The starting design was a nanobody of 115 residues, and its target was the rubrerythrin diiron-binding domain-containing protein from a Spirochaetota bacterium, possibly one domain of a longer chain. Every verdict on binding in this talk came from computed scores on modelled structures, and none from an experiment. Both chains were numbered straight through from their first residue, so the nanobody numbers follow no antibody scheme.

Target sequence: MSKPFRKILVKLILEKAIMFEENSYRFYESALSMTASGDAADLLNKLLAAELRHRLKLEEIQNTGELETKTAYISGRDKPDQDEELDMISRGWPVLNPRSSREEILEVALAREKSACSFYNNLYEKSRIKIAEELFGMLAREESEHVIWISEVINGITR
Starting binder sequence: QVQLQESGGGLVQAGGSLRLSCAVSGIKLSKYIMYWYRQAPGKQRELVAIIFNRHHPYYADSAKGRFTISRDNTKNTVYLQMDNLKPEDTAVYYCNADDVLGDYWGQGTQVTVSS

Co-folded model of the target and the binder:
């Protein structure tokens, strides 16, 4: 049986995750508009599509209430720093401008995806119910693949 | 206070092996995704390996088949076993723990591979 506070916390987590995925989508959309065709543009297109898919999946789960009922429970006993961690993911990143270099764009992308990995892994570690473990575990794995993709493109341009 | 300390670097002949360690204090290793990076002189830092909580370890192409990342949560330590070393592996190696509130890095350990 869940308390109102704990249901509110799960709802807040989903809202912030959705906001993060929306902000990432906008970041990649902007980055792509500044990037000539080639491997970086191909990468940014893949990342853009992936962030949209993540947002839609999270919105699906939010709308069904599946995590807020008998299935998902993220402990509210964790310290306030966990909520601050989520807040930092949603607000702390440099805004690109028309003069951002390809290298600057890729480094910001890498930092964002590393933070996403940490965020979803932390949610995975706190999950006590199989459905939440599956959702956040899947998201953590996919963000890990994004870190790999970006790192490979960065490595291909350095000597 | 969070501290990461790399050790195990040194001078080794091509074809040799080294085992790097990253001793972690101030955080529980089991809660973090852990990374090894390296930076050769005049080059950008590159990712070498990642150990995830829910995914197979990742290795950059330059490391696949030769390097093995592992962790010991009891000792709060991450390892990088490096076999069949090549001069191109010469770099400062860094371990990294990623947290939204802090991006924690060690000081690095020098690996030098002579031909």
């Amino acid at each position: 049986m869940s308390k109102p506070f704990r249901k509110i916390l799960v709802k807040l987590i989903l809202e912030k995750a959705i906001m993060f995925e929306e902000n990432s989508y906008r970041f990649y959309e902007s980055a792509l508009s500044m990037t000539a065709s080639g491997d970086a543009a191909d990468l940014l297109n893949k990342l853009l599509a992936a962030e949209l898919r993540h947002r839609l999946k999270l919105e699906e789960i939010q709308n069904t209430g599946e995590l807020e009922t008998k299935t998902a429970y993220i402990s509210g006993r964790d310290k306030p720093d966990q909520d601050e961690e989520l807040d930092m993911i949603s607000r702390g990143w440099p805004v690109l401008n028309p003069r951002s270099s390809r290298e600057e764009i890729l480094e910001v992308a890498l930092a964002r995806e590393k933070s996403a990995c940490s965020f979803y892994n932390n949610l995975y570690e706190k999950s006590r119910i199989k459905i939440a473990e599956e959702l956040f575990g899947m998201l953590a794995r996919e963000e890990s693949e994004h870190v790999i993709w970006i790192s490979e493109v960065i490595n291909g341009i350095t000597r | 206070q969070v501290q990461l300390q790399e050790s195990g670097g040194g001078l080794v002949q091509a074809g040799g092996s080294l085992r790097l360690s990253c001793a972690v204090s101030g955080i529980k290793l089991s809660k973090y995704i852990m990374y090894w990076y390296r930076q050769a002189p005049g080059k950008q830092r590159e990712l070498v390996a990642i150990i995830f909580n829910r995914h197979h370890p990742y290795y950059a192409d330059s490391a696949k088949g030769r390097f093995t990342i592992s962790r010991d949560n009891t000792k709060n330590t991450v390892y990088l076993q490096m076999d069949n070393l090549k001069p191109e592996d010469t770099a400062v190696y860094y371990c990294n723990a990623d947290d939204v509130l802090g991006d924690y890095w060690g000081q690095g350990t020098q690996v030098t591979v002579s031909s």

In the model, the starting binder lay against helices of the target and touched them with all three CDRs. From CDR1, Ile33 rested on the target's Cys117 and Tyr35 on its Lys114. From CDR2, Phe52 covered the target's Ser144 and Ile148, Asn53 met Asn121, Tyr58 met Ile148, and Arg54 hydrogen-bonded to Tyr124 while sitting close to Arg141, a like charge. From CDR3, Asp98 lay against the target's Lys114 and Leu101 against Glu84. Swaps were then tried in turn, each on the best design to date, which I'll call the parent.

The first design carried I33L, in CDR1. If I33L was introduced into the binder, binding to the target was predicted to weaken sharply. In the parent, Ile33 sat on the target's Cys117; for Leu33 the model gave no placement worth trusting. Both side chains are greasy and similar in size, so the contacts don't explain so large a drop. The parent stayed as it was.

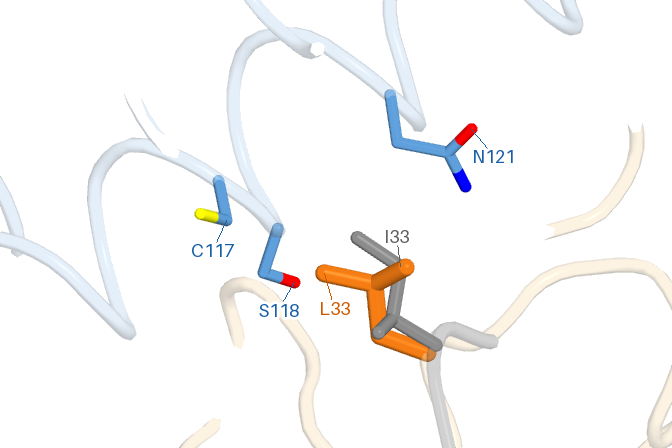
Close-up of I33L laid onto the parent's pose, with the binder's old side chain in gray, the new one in orange, and the target's Cys117, Ser118 and Asn121 in blue. Throughout, dashed lines are the polar contacts of just the one model drawn; the text follows the consensus of the predictions, so the two can differ.

The second design took N53R, in CDR2. Against the target, N53R made for a far worse binder, by prediction. Asn53 had rested on the target's Asn121, and Arg53 could not be placed reliably. Arginine is much longer than asparagine and charged, so it may simply have been too big for the spot. The parent was kept.

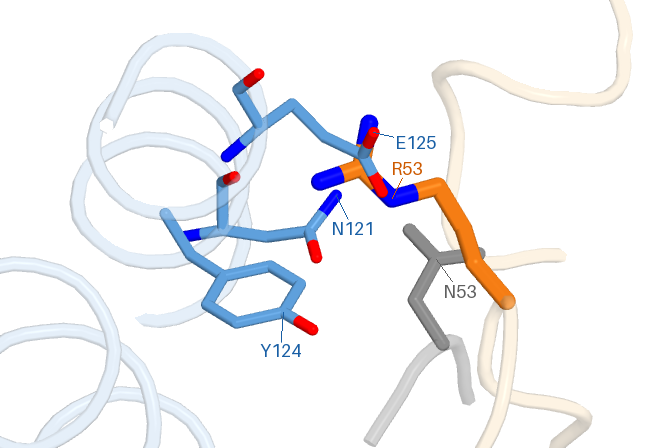
Close-up of N53R laid onto the parent's pose, with the target's Asn121, Tyr124 and Glu125.

Next came N96H, in CDR3. With N96H, the binder was predicted to bind the target less tightly. Asn96 had only grazed the target's Lys114, and the model was unsure where His96 went. Histidine is bulkier and can carry positive charge, which might suit a neighboring lysine poorly. The parent did not change.

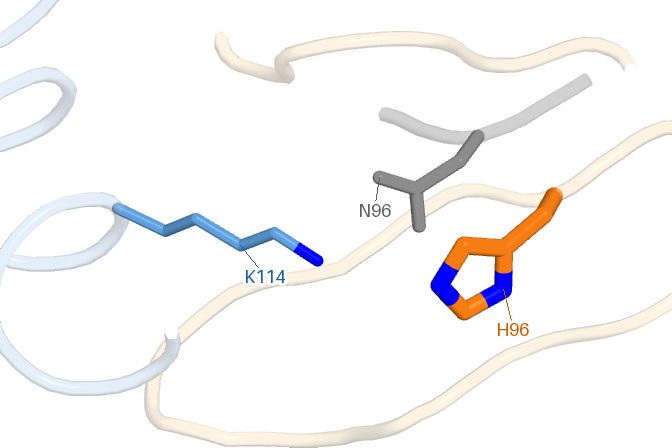
Close-up of N96H, with the target's Lys114.

The following design paired two CDR2 swaps, R54S and Y58D. Predicted binding to the target under R54S and Y58D was impaired. The parent's Arg54 had hydrogen-bonded to the target's Tyr124, and its Tyr58 had covered Ile148; neither Ser54 nor Asp58 was placed with confidence. Both new side chains are smaller, so lost contact area is a fair guess, but the pair can't be split. The parent stood.

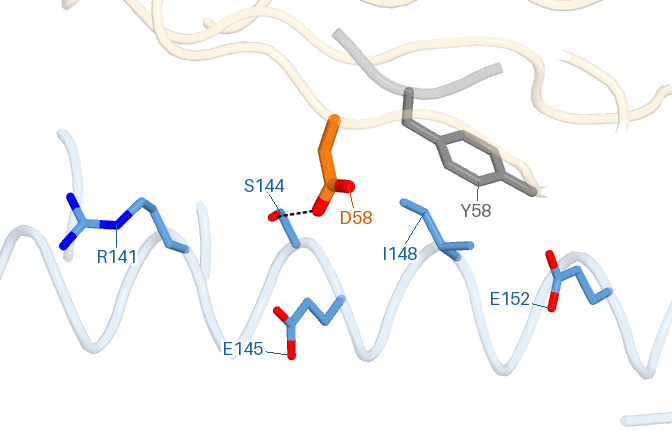
Close-up of Y58D, with the target's Arg141, Ser144, Glu145, Ile148 and Glu152.

Then F52L, again in CDR2. If F52L was introduced, binding to the target was expected to weaken. Phe52 had spread over the target's Ser144 and Ile148, while the position of Leu52 was left uncertain. Leucine is greasy too, but it has no aromatic ring, and that lost breadth may have mattered. The parent remained in place.

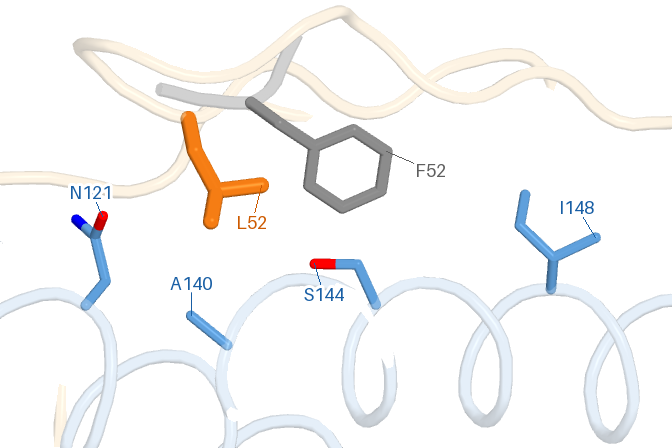
Close-up of F52L, with the target's Asn121, Ala140, Ser144 and Ile148.

Position 33 in CDR1 came up again, this time as I33M. Against the target, I33M made for a worse binder, according to the model. Ile33's contact with the target's Cys117 had no dependable replacement from Met33. Like leucine, methionine is greasy, so loss of greasiness can't be the reason, and the contacts offer no other. The parent was retained.

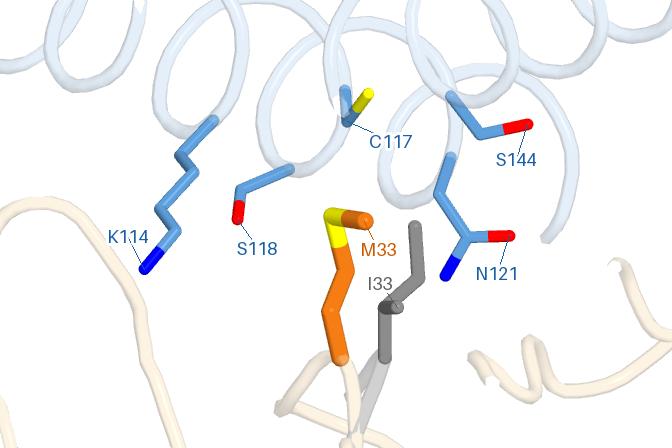
Close-up of I33M, with the target's Lys114, Cys117, Ser118, Asn121 and Ser144.

Two residues along CDR1, the next swap was Y35H. With Y35H, the binder appeared, in the prediction, to bind the target less tightly. Tyr35 had lain against the target's Lys114, and His35 had no trustworthy position. Histidine has a smaller ring, and it may have covered the lysine less well. The parent carried on.

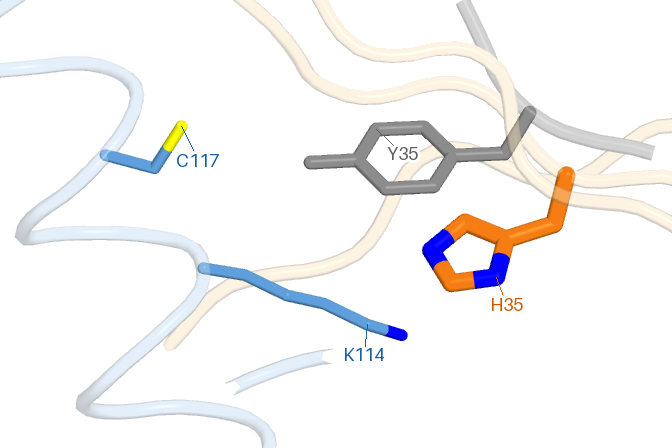
Close-up of Y35H, with the target's Lys114 and Cys117.

Another pair followed: N53Y in CDR2 and L101V in CDR3. Predicted binding to the target under N53Y and L101V was impaired. In the parent, Asn53 touched the target's Asn121 and Leu101 touched Glu84; the model could settle neither Tyr53 nor Val101. Tyrosine is far larger than asparagine, and crowding is possible, but this design alone can't say which swap did the harm. The parent was unchanged.

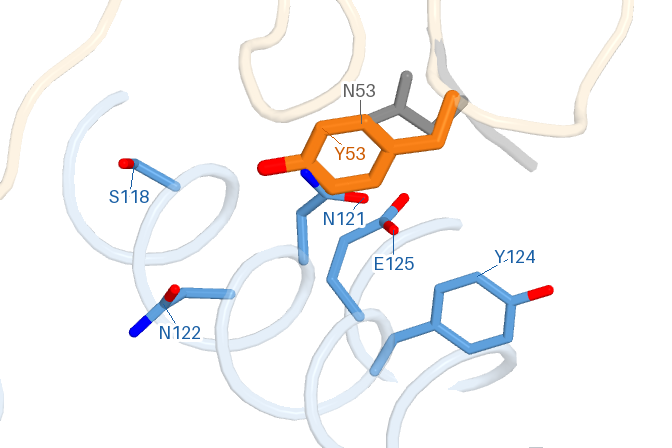
Close-up of N53Y laid onto the parent's pose, with the target's Ser118, Asn121, Asn122, Tyr124 and Glu125.

N53Y was then tried alone. If only N53Y was introduced, binding to the target was still predicted to weaken. Asn53 again gave up its contact with the target's Asn121 for a tyrosine of uncertain position. So N53Y was unfavorable without L101V, which fits the idea that a large side chain was unwelcome here. It left the role of L101V open. The parent held.

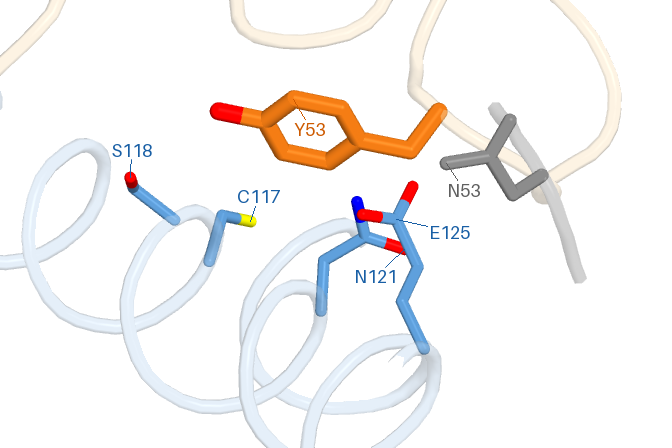
Close-up of N53Y, with the target's Cys117, Ser118, Asn121 and Glu125.

The next design joined two CDR3 swaps, N96A and L101H. Against the target, N96A and L101H made for a far worse binder, by prediction. Asn96 had grazed the target's Lys114 and Leu101 had rested on Glu84, but neither new residue could be placed reliably. Alanine can't hydrogen-bond through its side chain, and histidine is less greasy than leucine; either change might have hurt. The parent stayed.

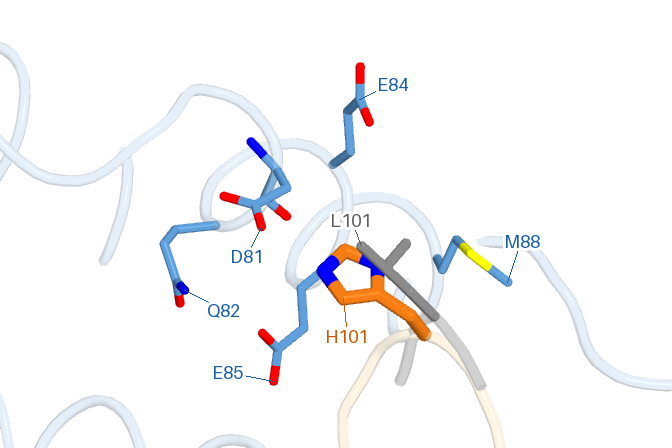
Close-up of L101H laid onto the parent's pose, with the target's Asp81, Gln82, Glu84, Glu85 and Met88.

Y32M in CDR1 and V100N in CDR3 were then made together. With Y32M and V100N, the binder was predicted to bind the target more tightly. Residue 32 had no steady target contact before or after. Val100 had brushed the target's Met88 and Ser115, whereas Asn100 lay against Phe119. Elsewhere, the binder's Asn96 gained a hydrogen bond to Lys114, and Asp98 a salt bridge with Arg91. Those polar contacts may account for the gain, though the two swaps weren't separated. This design became the new parent, with Met32 and Asn100.

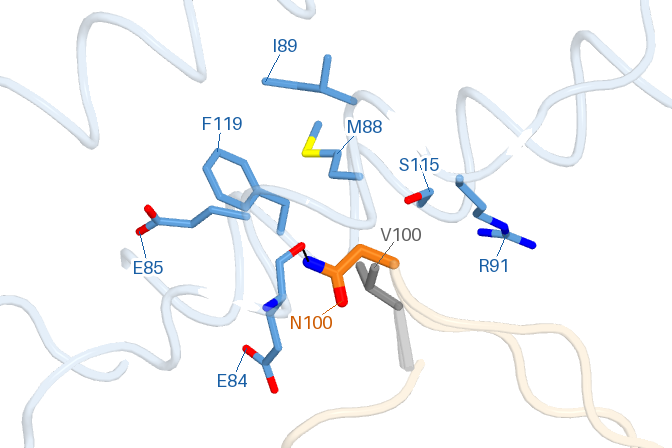
Close-up of V100N, with the target's Glu84, Glu85, Met88, Ile89, Arg91, Ser115 and Phe119.

On that parent, I33N in CDR1 was combined with H55V in CDR2. Predicted binding to the target under I33N and H55V was improved. Asn33 only skimmed the target's Cys117 and Ser118, less than Ile33 had managed on Cys117. Residue 55 moved its contact from the target's Ser144 to Arg141. The binder's Tyr37 gained a hydrogen bond to Lys114, and Tyr58 one to Glu152. These new bonds may have outweighed the thinner contact at 33, but credit can't be divided. Asn33 and Val55 joined the parent.

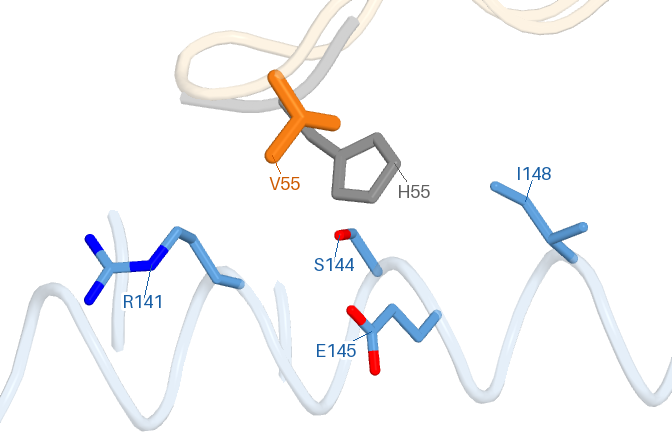
Close-up of H55V, with the target's Arg141, Ser144, Glu145 and Ile148.

The next pair was N53A in CDR2 and L101D in CDR3. If N53A and L101D were introduced, binding to the target was predicted to weaken greatly. Ala53 barely reached the target's Asn121, and Asp101 left Glu84 for a faint touch on Arg91. The binder's Arg54 also lost its hydrogen bond to Tyr124, and the backbone of Asn100 lost one to Ser115. Smaller or less greasy side chains probably gave less contact, with the blame shared. The parent was kept.

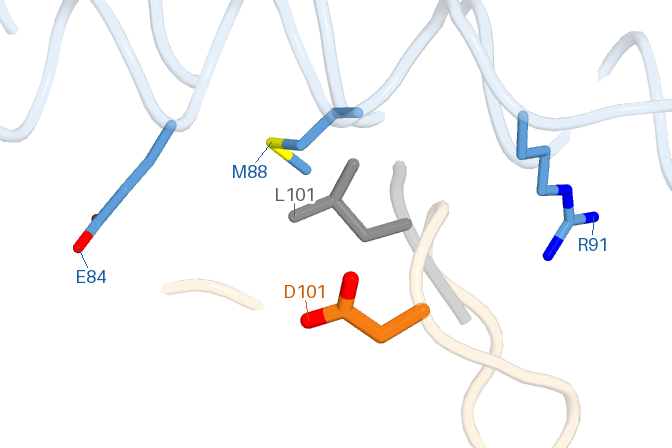
Close-up of L101D, with the target's Glu84, Met88 and Arg91.

Y58A, in CDR2, was tested by itself. Against the target, Y58A made for a far worse binder, in the model's estimate. Tyr58 had covered the target's Ile148 and Glu152 and hydrogen-bonded to Glu152, and Ala58 had no confident placement. Alanine has neither the ring nor the hydroxyl, so both kinds of contact were probably lost. The parent stood.

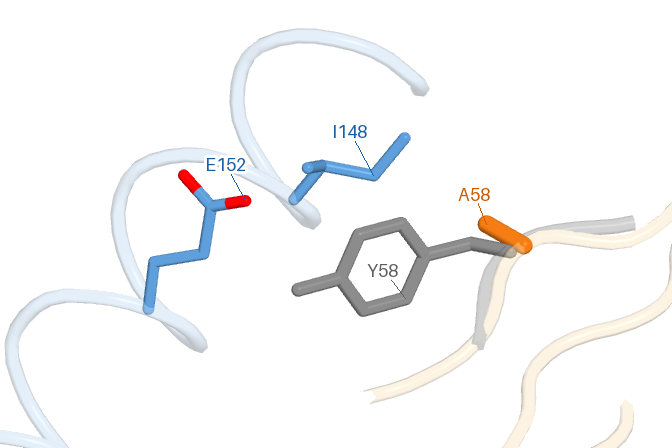
Close-up of Y58A laid onto the parent's pose, with the target's Ile148 and Glu152.

Still in CDR2, the next swap was R54W. With R54W, the binder was predicted to bind the target more tightly. Arg54 had touched the target's Asn121 and Tyr124, with a hydrogen bond to Tyr124, but sat near the like-charged Arg141. Trp54 hydrogen-bonded to Asn121 and covered Tyr124, Gly137, Ala140 and Arg141. Some contacts went, including Asn53's with Asn121. A broad aromatic ring without a positive charge probably suited this surface better. Trp54 entered the parent.

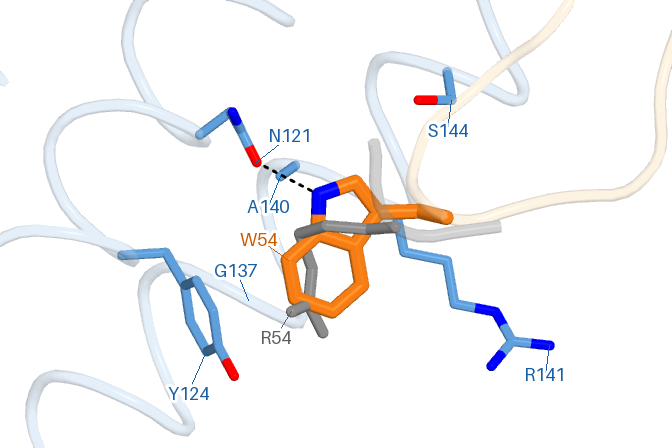
Close-up of R54W, with the target's Asn121, Tyr124, Gly137, Ala140, Arg141 and Ser144.

Then came D98G with G102L, both in CDR3. Predicted binding to the target under D98G and G102L was severely impaired. Asp98 had formed a salt bridge with the target's Arg91 and touched Lys114 and Ser115; Gly98 kept only a backbone hydrogen bond to Ser118. Leu102 found no steady contact, and Asn100 lost its hold on Ser115, Ser118 and Phe119. Glycine has no side chain to pair with arginine, a likely part of the loss. The parent did not change.

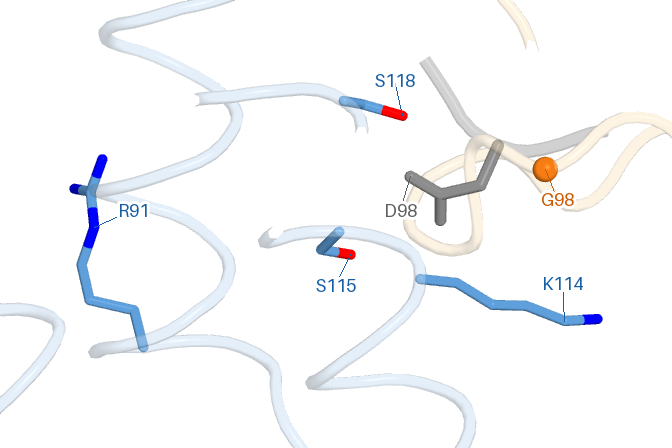
Close-up of D98G, with the target's Arg91, Lys114, Ser115 and Ser118.

S30A in CDR1 was paired with G102A in CDR3. If S30A and G102A were introduced, binding to the target was predicted to weaken greatly. Yet Ala30 added a faint touch on the target's Glu125, Ala102 grazed Arg91 just as Gly102 had, and the only listed loss was Val55's contact with Glu145. Those changes look too small to explain the result. The parent remained.

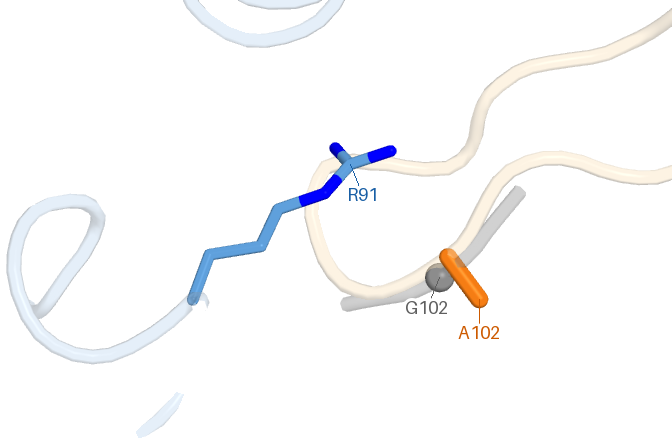
Close-up of G102A, with the target's Arg91.

That left the R54W design as the overall best, carrying Y32M, I33N, R54W, H55V and V100N, and predicted to bind far better than the start.

Final binder sequence: QVQLQESGGGLVQAGGSLRLSCAVSGIKLSKMNMYWYRQAPGKQRELVAIIFNWVHPYYADSAKGRFTISRDNTKNTVYLQMDNLKPEDTAVYYCNADDNLGDYWGQGTQVTVSS

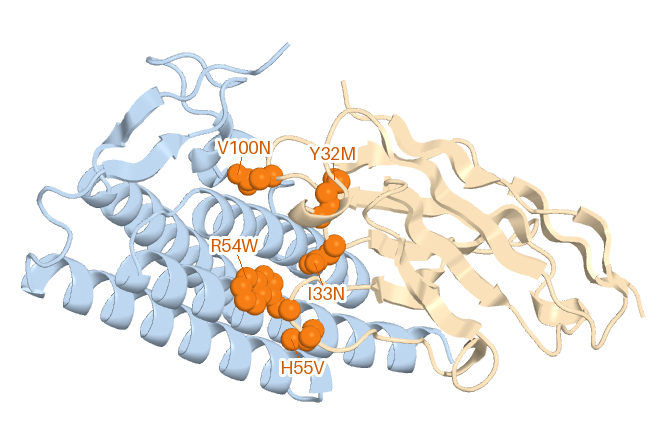
The whole final complex, with the target in pale blue, the binder in pale orange, and the side chains that differ from the start as orange spheres.

So what did this target want from a binder, as far as the predictions go? In CDR2, they favored broad aromatics: Phe52 over the target's Ser144, Val147 and Ile148, Trp54 over Tyr124, Gly137, Ala140 and Arg141, and Tyr58 on Ile148 and Ser151. Leucine at 52 and alanine at 58 each did worse alone. Asn53 was best left alone: arginine and tyrosine each failed singly, and alanine failed alongside L101D.

In CDR3, the predictions favored acidic and polar side chains facing the target's basic residues. In the final model, Asp98 paired with Arg91 and Asp99 with Arg77, while Asn96 hydrogen-bonded to Lys114. Losing Asp98 looked costly, though G102L came with it. Asn100 reached Glu85, Ser115 and Phe119, but it arrived with Y32M. Leu101 lay on Glu84, and valine, histidine and aspartate there appeared only in losing pairs, so keeping leucine is a cautious choice.

In CDR1, Tyr35 on the target's Lys114 was favored over histidine. At 33, leucine and methionine did worse, while asparagine was accepted only together with H55V. The predictions advised against shrinking the CDR2 aromatics, enlarging Asn53 or, less certainly, stripping the charge from Asp98. They also gave reason to leave Ser30 and Gly102 alone, though the contacts never showed why.